# Tuning a minibinder for a DUF2267 domain-containing protein

Target, a DUF2267 domain-containing protein: MSDERSLTEVLAAALVNLAWTIEAAPGEILEPRFAVLWGESLAGDLCGMTADQSAEFVRIIHAMPGVDPAFAEGLIEMVSWSHSEGGGEV

Starting minibinder, 63 residues: SREEAEKIKEKAEEILKERGEDNLEAEIFEDDNGNLRVGVVDKKTKSVKPTYMYLLLKIRKNL

Here is the predicted structure of the unmutated complex.
């Protein structure tokens, strides 16, 4: 173990893994009405991040092994959108 | 309100098309209290995509 992860890194990784579980669950396994409520709550909480916090979250995601690339990009876009609606570029 | 939810759904589907997300759609869900919520779902599995939920909140704020 070359590096010990901070509490922030541990918690962010856990959040990413849980969010993936919801993203990947079929509707017959995870009720879509519940999944929508959870997703809305997650998004509302993450919109409270500062730009610096979002940047750190993105760094942590990029450092995580084995994260599905498309899912990772979706998370990064989501937390980047929370601070600069007009700053999103093509 | 249903009118607000339909506007959010319509805008979300426009964005999904622009991104080439042909496998995704926007759906309106009604809870037990009659509140309407929009979610982005996979057409085949009906899994809800949490990473798109922030987009829906941003659409709502800009209505």
């Amino acid at each position: 173990m070359s590096d010990e992860r901070s509490l922030t890194e541990v918690l962010a990784a856990a959040l990413v893994n849980l969010a993936w579980t919801i993203e990947a669950a079929p509707g017959e396994i995870l009720e879509p009405r519940f999944a929508v409520l959870w997703g809305e709550s997650l998004a509302g909480d993450l919109c409270g991040m500062t730009a610096d916090q979002s940047a750190e979250f993105v760094r942590i995601i990029h450092a995580m092994p084995g994260v599905d690339p498309a899912f990772a990009e979706g998370l990064i876009e989501m937390v980047s959108w929370s601070h600069s609606e007009g700053g999103g570029e093509v | 309100s249903r009118e607000e939810a339909e506007k959010i759904k319509e805008k979300a589907e426009e964005i999904l098309k622009e991104r080439g997300e042909d496998n995704l759609e926007a759906e309106i869900f009604e809870d037990d209290n009659g509140n309407l919520r929009v979610g982005v779902v996979d057409k085949k599995t009906k899994s809800v995509k949490p990473t798109y939920m922030y987009l829906l909140l941003k659409i709502r704020k800009n209505l």

The site is mostly helical. The binder's strands and loops lie against a target patch formed by Pro32, Arg33, Ala35, Val36, Leu37 and Glu40. The binder's second helix runs from the target's Glu23 past Gly39, Ala43 and Phe71 to Met78 and Trp81.

All structures and binding effects here are computed and would need confirming by experiment. Each trial alters the best design so far, called the reference, and is compared with it.

## Trial 1: Arg19 to Val

Changing the binder's Arg19 to Val decreases predicted affinity. Arg19, in the first helix, forms a salt bridge with the target's Glu77, which a short, uncharged valine cannot do. That loss may contribute, but the variant cannot be placed reliably on the target, so the cause is uncertain. Arg19 stays.

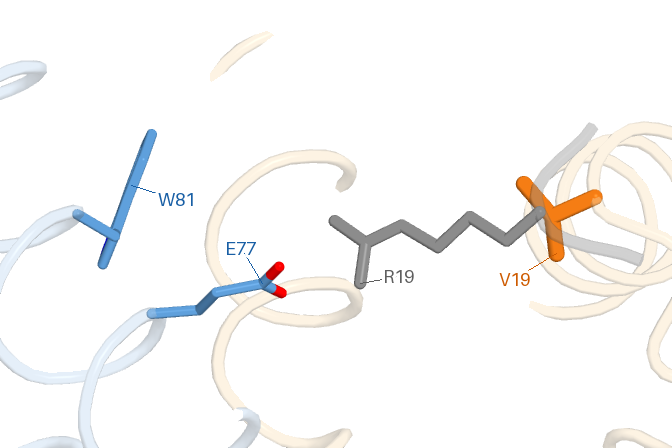
Arg19 to Val near the target's Glu77 and Trp81, with the old side chain gray, the new one orange and target residues blue. Here and below, any dashes link polar atoms that lie close in one sampled model; only those that persist from model to model count as bonds in the text.

## Trial 2: Lys46 to Gly

Replacing the binder's Lys46 with Gly is predicted to be harmless. Either residue at this loop position only grazes the target's Gly27 and Pro32, so the side chain probably contributes little. The binder's Thr45 loses its packing against target Pro26 without evident cost. The reference is unchanged.

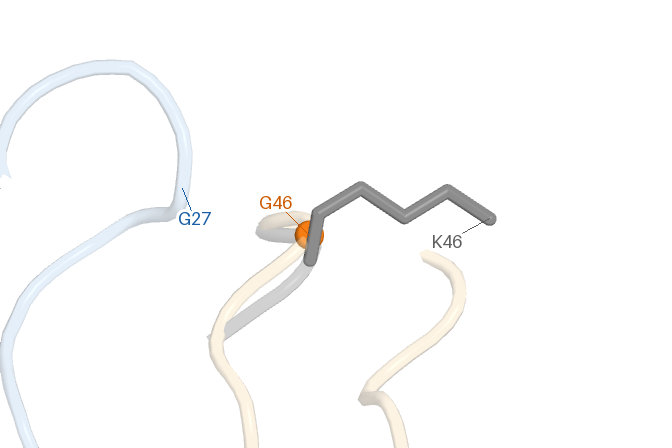
Lys46 to Gly beside the target's Gly27.

## Trial 3: Pro50 to Asn and Thr51 to Ser

With Pro50 changed to Asn and Thr51 to Ser, the binder is predicted to bind more tightly. These residues begin its second helix. Pro50 rests against the target's Ile22 and Glu23, and Thr51 against Phe71, Gly74 and Leu75.

Now both backbones hydrogen-bond to the target's Glu23, as does the Ser51 side chain. Asn50 also bonds to the backbone of target Ala35 and lies against Gly39, while Ser51 retains contact with Phe71. Exposed NH groups at the start of a helix suit a carboxylate, and proline has no NH to offer, which may explain the gain. It comes despite the loss of Arg19's salt bridge. Neither substitution can take sole credit, and the pair enters the reference.

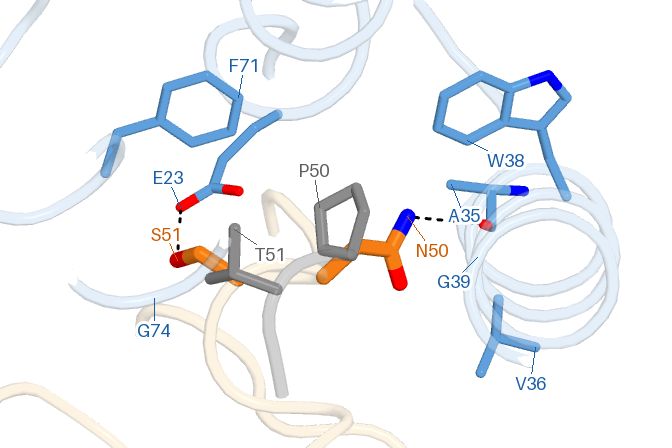
Pro50 to Asn and Thr51 to Ser among the target's Glu23, Ala35, Gly39 and Phe71.

## Trial 4: Thr45 to Asp, Val48 to Lys and Leu57 to Tyr

Combining Thr45 to Asp, Val48 to Lys and Leu57 to Tyr sharply decreases predicted affinity. In the reference, the binder's Thr45 meets the target's Pro26 and Gly27, Val48 nestles against Pro32, Ala35 and Val36, and Leu57 touches Trp81. Charges may be poorly accommodated on this largely nonpolar surface, but no dependable complex emerges to separate the effects. All three are discarded.

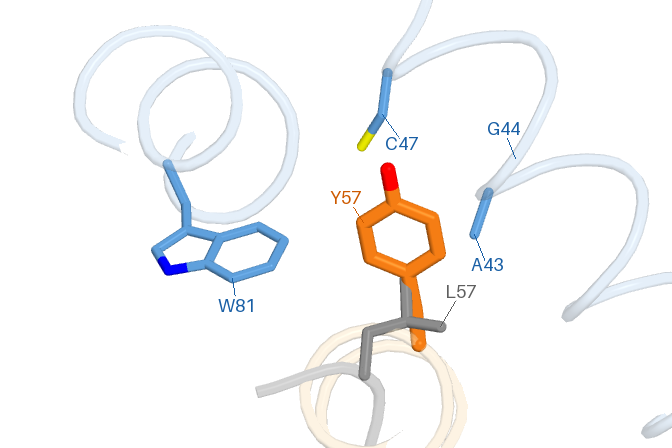
Leu57 to Tyr near the target's Ala43, Cys47 and Trp81.

## Trial 5: Val48 to Tyr

Changing only Val48, to Tyr, gives what is expected to be a much weaker binder. The ring keeps valine's contacts with the target's Pro32, Ala35 and Val36 and reaches Gly39. However, the binder loses the hydrogen bonds from its Glu30 to target Arg33 and from its Asn50 to target Ala35. The bulkier residue seems to disturb the surrounding fit, so Val48 remains.

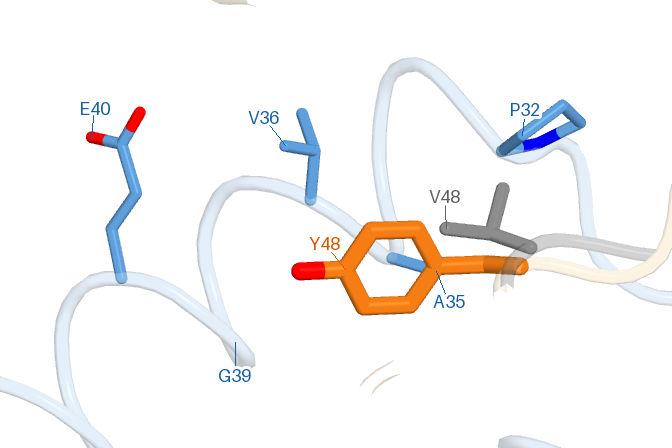
Val48 to Tyr against the target's Pro32, Ala35, Val36 and Gly39.

## Trial 6: Arg37 to Leu

The substitution of Leu for the binder's Arg37 outperforms the reference in silico. On the second strand, arginine lies across the target's Val36, Leu37 and Glu40 and forms a salt bridge with the last. Leucine covers the same residues without that bridge. A nonpolar side chain apparently suits this partly hydrophobic patch better than a charged one. Leucine is carried forward.

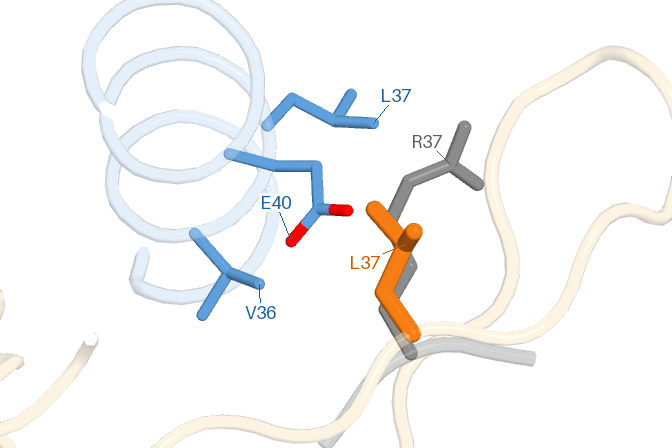
Arg37 to Leu facing the target's Val36, Leu37 and Glu40.

## Trial 7: Arg60 to Glu

Predicted affinity is about the same when the binder's Arg60 becomes Glu. Arginine, late in the second helix, pairs with the target's Glu40, whereas glutamate makes no lasting contact. The bridge seems dispensable, perhaps because water competes well for surface charges. The reference keeps Arg60.

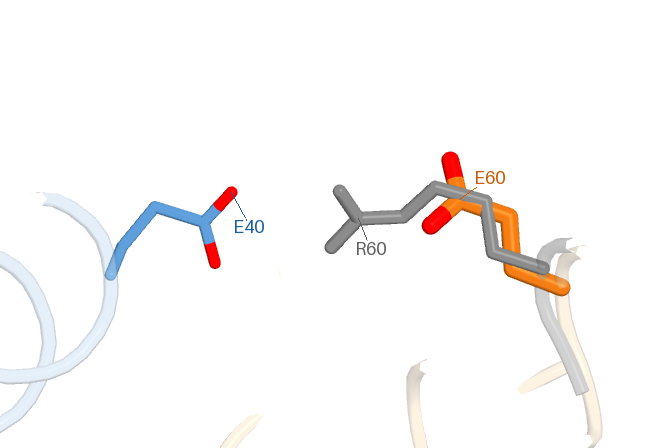
Arg60 to Glu near the target's Glu40.

## Trial 8: Phe29 to Arg

Turning the binder's Phe29 into Arg is predicted to be very harmful. From the first strand, the phenyl ring covers the target's Pro32, Arg33 and Val36. Arginine would remove that nonpolar cover and bring positive charge near Arg33. This is a plausible explanation, although the variant's position on the target is unresolved. Phe29 is retained.

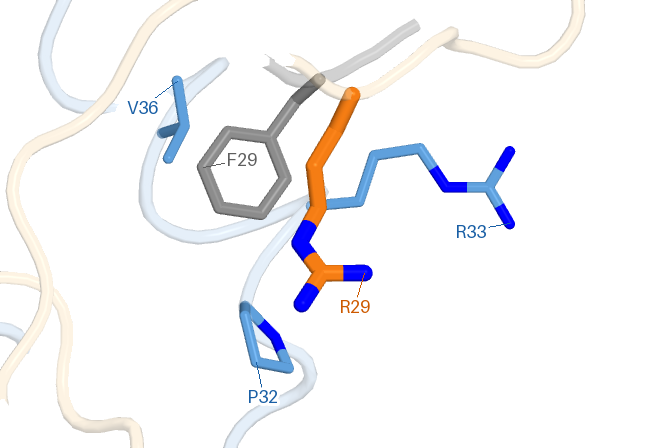
Phe29 to Arg beside the target's Pro32, Arg33 and Val36.

## Trial 9: Leu37 to Val, Val48 to Asn and Leu57 to Val

A binder carrying Leu37 to Val, Val48 to Asn and Leu57 to Val underperforms badly in silico, with no trustworthy bound arrangement. Its Leu57 only brushes the target in the current reference, whereas its Leu37 and Val48 both press against target Val36. Shortening one and making the other polar could undermine that patch, though the effects cannot be separated. None is kept.

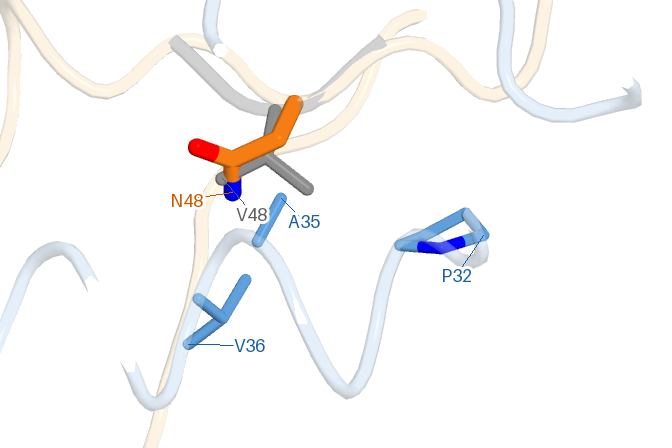
Val48 to Asn near the target's Pro32, Ala35 and Val36.

## Trial 10: Lys46 to Gln and Lys58 to Ile

Swapping Lys46 for Gln and Lys58 for Ile leaves predicted affinity essentially level. The binder's position 46 remains marginal, and isoleucine at 58 leans on the target's Trp81 as lysine did. Neither positive charge appears necessary. The reference stands.

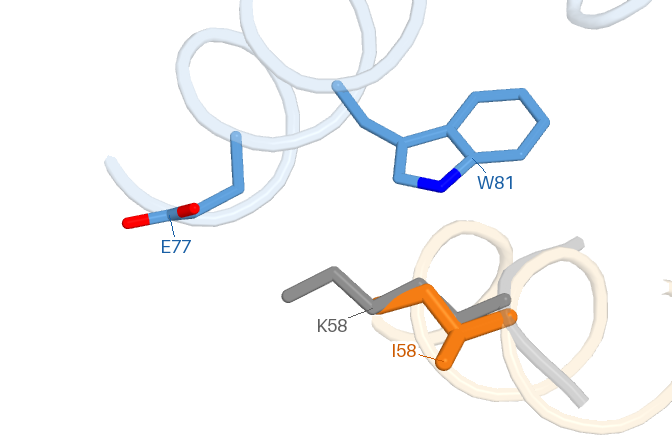
Lys58 to Ile near the target's Glu77 and Trp81.

## Trial 11: Ser51 to Leu

With Leu in place of Ser51, the binder is predicted to bind more weakly. Leucine preserves the backbone hydrogen bond to the target's Glu23 and the contact with Phe71, but has no hydroxyl for the side-chain bond to Glu23. The binder's Lys49 also loses its packing there. A new bond from its Tyr54 to target Glu77 apparently does not compensate, and Ser51 stays.

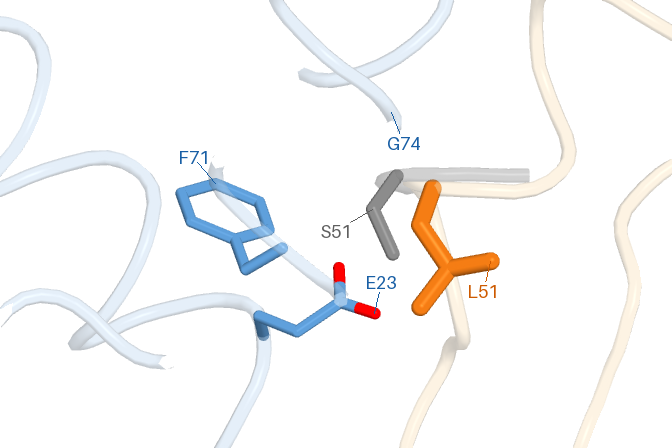
Ser51 to Leu among the target's Glu23, Phe71 and Gly74.

## Trial 12: Leu37 to Gly and Lys58 to Glu

Predicted affinity decreases when the binder's Leu37 becomes Gly and its Lys58 becomes Glu. Glycine gives up the packing against the target's Val36 and Leu37 and scarcely reaches Glu40. Glu58 hydrogen-bonds to target Trp81, while the binder's Arg60 loses its salt bridge. The uncovered nonpolar patch is the likelier cause, though the pair does not isolate it. Both are set aside.

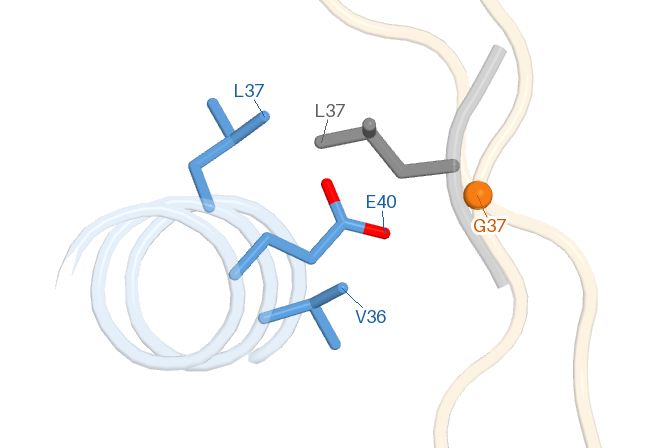
Leu37 to Gly opposite the target's Val36, Leu37 and Glu40.

## Trial 13: Met53 to Ile

Exchanging the binder's Met53 for Ile is predicted to be helpful. Methionine, in the second helix, contacts the target's Gly39 and Ala43. Isoleucine keeps these and adds Met78. Its branched, less flexible side chain may fit better between the target's helices. Ile53 joins the reference.

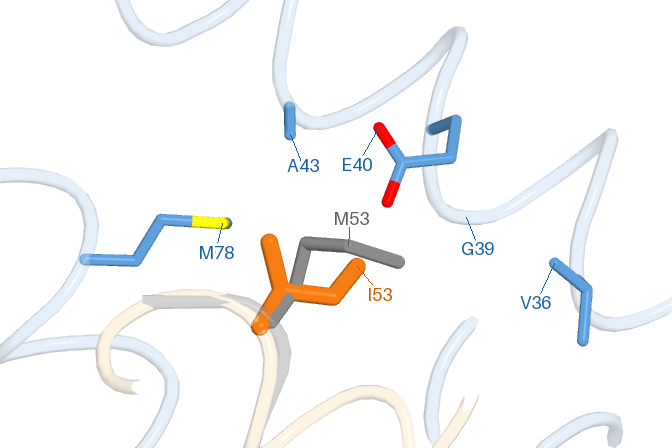
Met53 to Ile among the target's Gly39, Ala43 and Met78.

## Trial 14: Asn50 to Leu and Lys61 to Arg

Together, Asn50 to Leu and Lys61 to Arg yield what is expected to be a far weaker binder. Leu50 keeps the backbone bond to the target's Glu23, but lies against Ala19 and Ile22 and loses asparagine's hydrogen bond to Ala35. Arg61 touches target Glu85 without lysine's bond to its backbone. Losing the polar anchor at 50 may matter most, but this trial alone cannot establish that. The reference is unchanged.

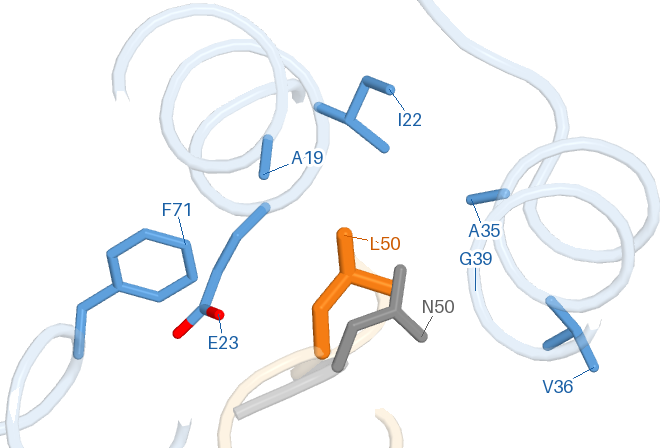
Asn50 to Leu near the target's Ala19, Ile22, Glu23 and Ala35.

## Trial 15: Leu37 to Asp, Lys61 to Leu and Asn62 to Tyr

The binder with Leu37 to Asp, Lys61 to Leu and Asn62 to Tyr underperforms in silico. Asp37 abandons the target's Val36 and Leu37 and puts negative charge beside Glu40. Leu61 trades the bond to target Glu85 for contact with Trp81, and position 62 stays clear of the target. Repulsion and lost packing at 37 are plausible causes, though untested alone. These substitutions are dropped.

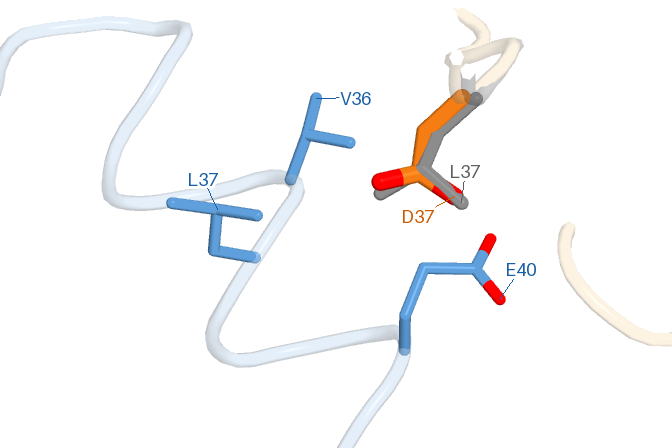
Leu37 to Asp facing the target's Val36, Leu37 and Glu40.

## Trial 16: Lys58 to Glu, Arg60 to Glu and Lys61 to Arg

Changing Lys58 to Glu, Arg60 to Glu and Lys61 to Arg increases predicted affinity. The binder's Glu58 now hydrogen-bonds to the target's Trp81, and Arg61 moves from Glu85 to lie against that tryptophan. An indole offers both an NH donor and a broad face suited to arginine. Glu60 gives up the Glu40 bridge, which made little difference in trial 7.

All three are adopted, with the credit undivided. Because Glu58 and Arg61 are tolerated here, the declines in trials 12 and 14 more likely arose at positions 37 and 50.

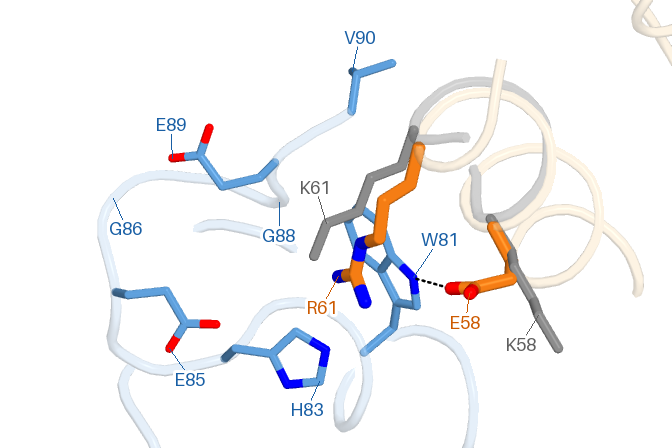
Lys61 to Arg and Lys58 to Glu near the target's Trp81 and Glu85.

## Trial 17: Lys49 to Ser and Leu63 to Tyr

Pairing Lys49 to Ser with Leu63 to Tyr is predicted to be strongly harmful. The binder's Lys49 lies along the target's Glu23 and forms a salt bridge with it, while Leu63 has no persistent contact. Serine's short, neutral side chain is the more obvious suspect, but without a credible bound structure this remains an inference. Neither is kept.

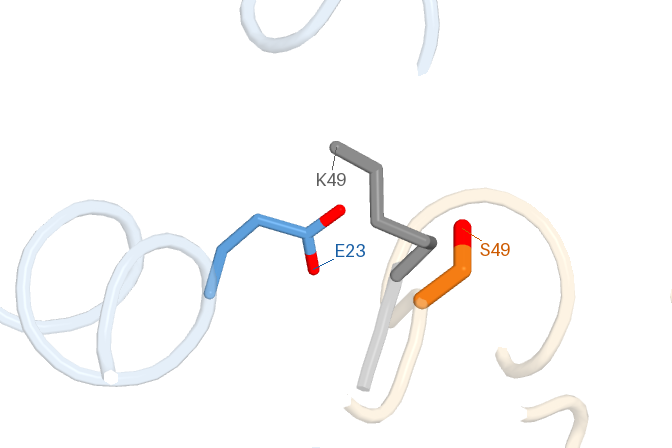
Lys49 to Ser beside the target's Glu23.

## The resulting design

The best design is the reference from trial 16: SREEAEKIKEKAEEILKERGEDNLEAEIFEDDNGNLLVGVVDKKTKSVKNSYIYLLLEIERNL

It carries Arg37 to Leu, Pro50 to Asn, Thr51 to Ser, Met53 to Ile, Lys58 to Glu, Arg60 to Glu and Lys61 to Arg. It is expected to be a much stronger binder than the starting design, and its interface is modelled with confidence.

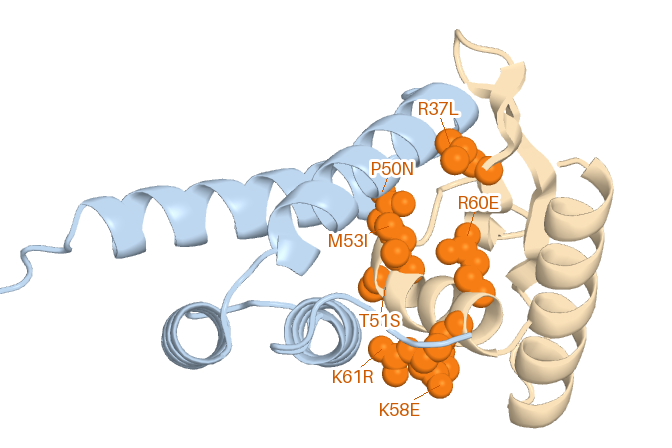
The final complex, with the target pale blue, the binder pale orange and side chains that differ from the start shown as orange spheres.

## What this target wants

The predictions favor well-fitted nonpolar side chains around the target's Pro32 and Val36: Phe at binder position 29, Leu at 37 and a compact Val at 48. Around the target's Glu23 they favor polar partners, with Lys49 supplying charge and Asn50 and Ser51 supplying hydrogen bonds. Further along the binder's helix, Ile53 suits the target's Ala43 and Met78, while Glu58 and Arg61, favored as part of a group, engage Trp81.

The models argue against arginine at binder position 29, bulk at 48 and leucine at 51. Less directly, they discourage polar residues at 48, small or acidic ones at 37, leucine at 50 and removing the charge at 49. Positions 46 and 60 look tolerant, and salt bridges to the target's Glu40 appear optional.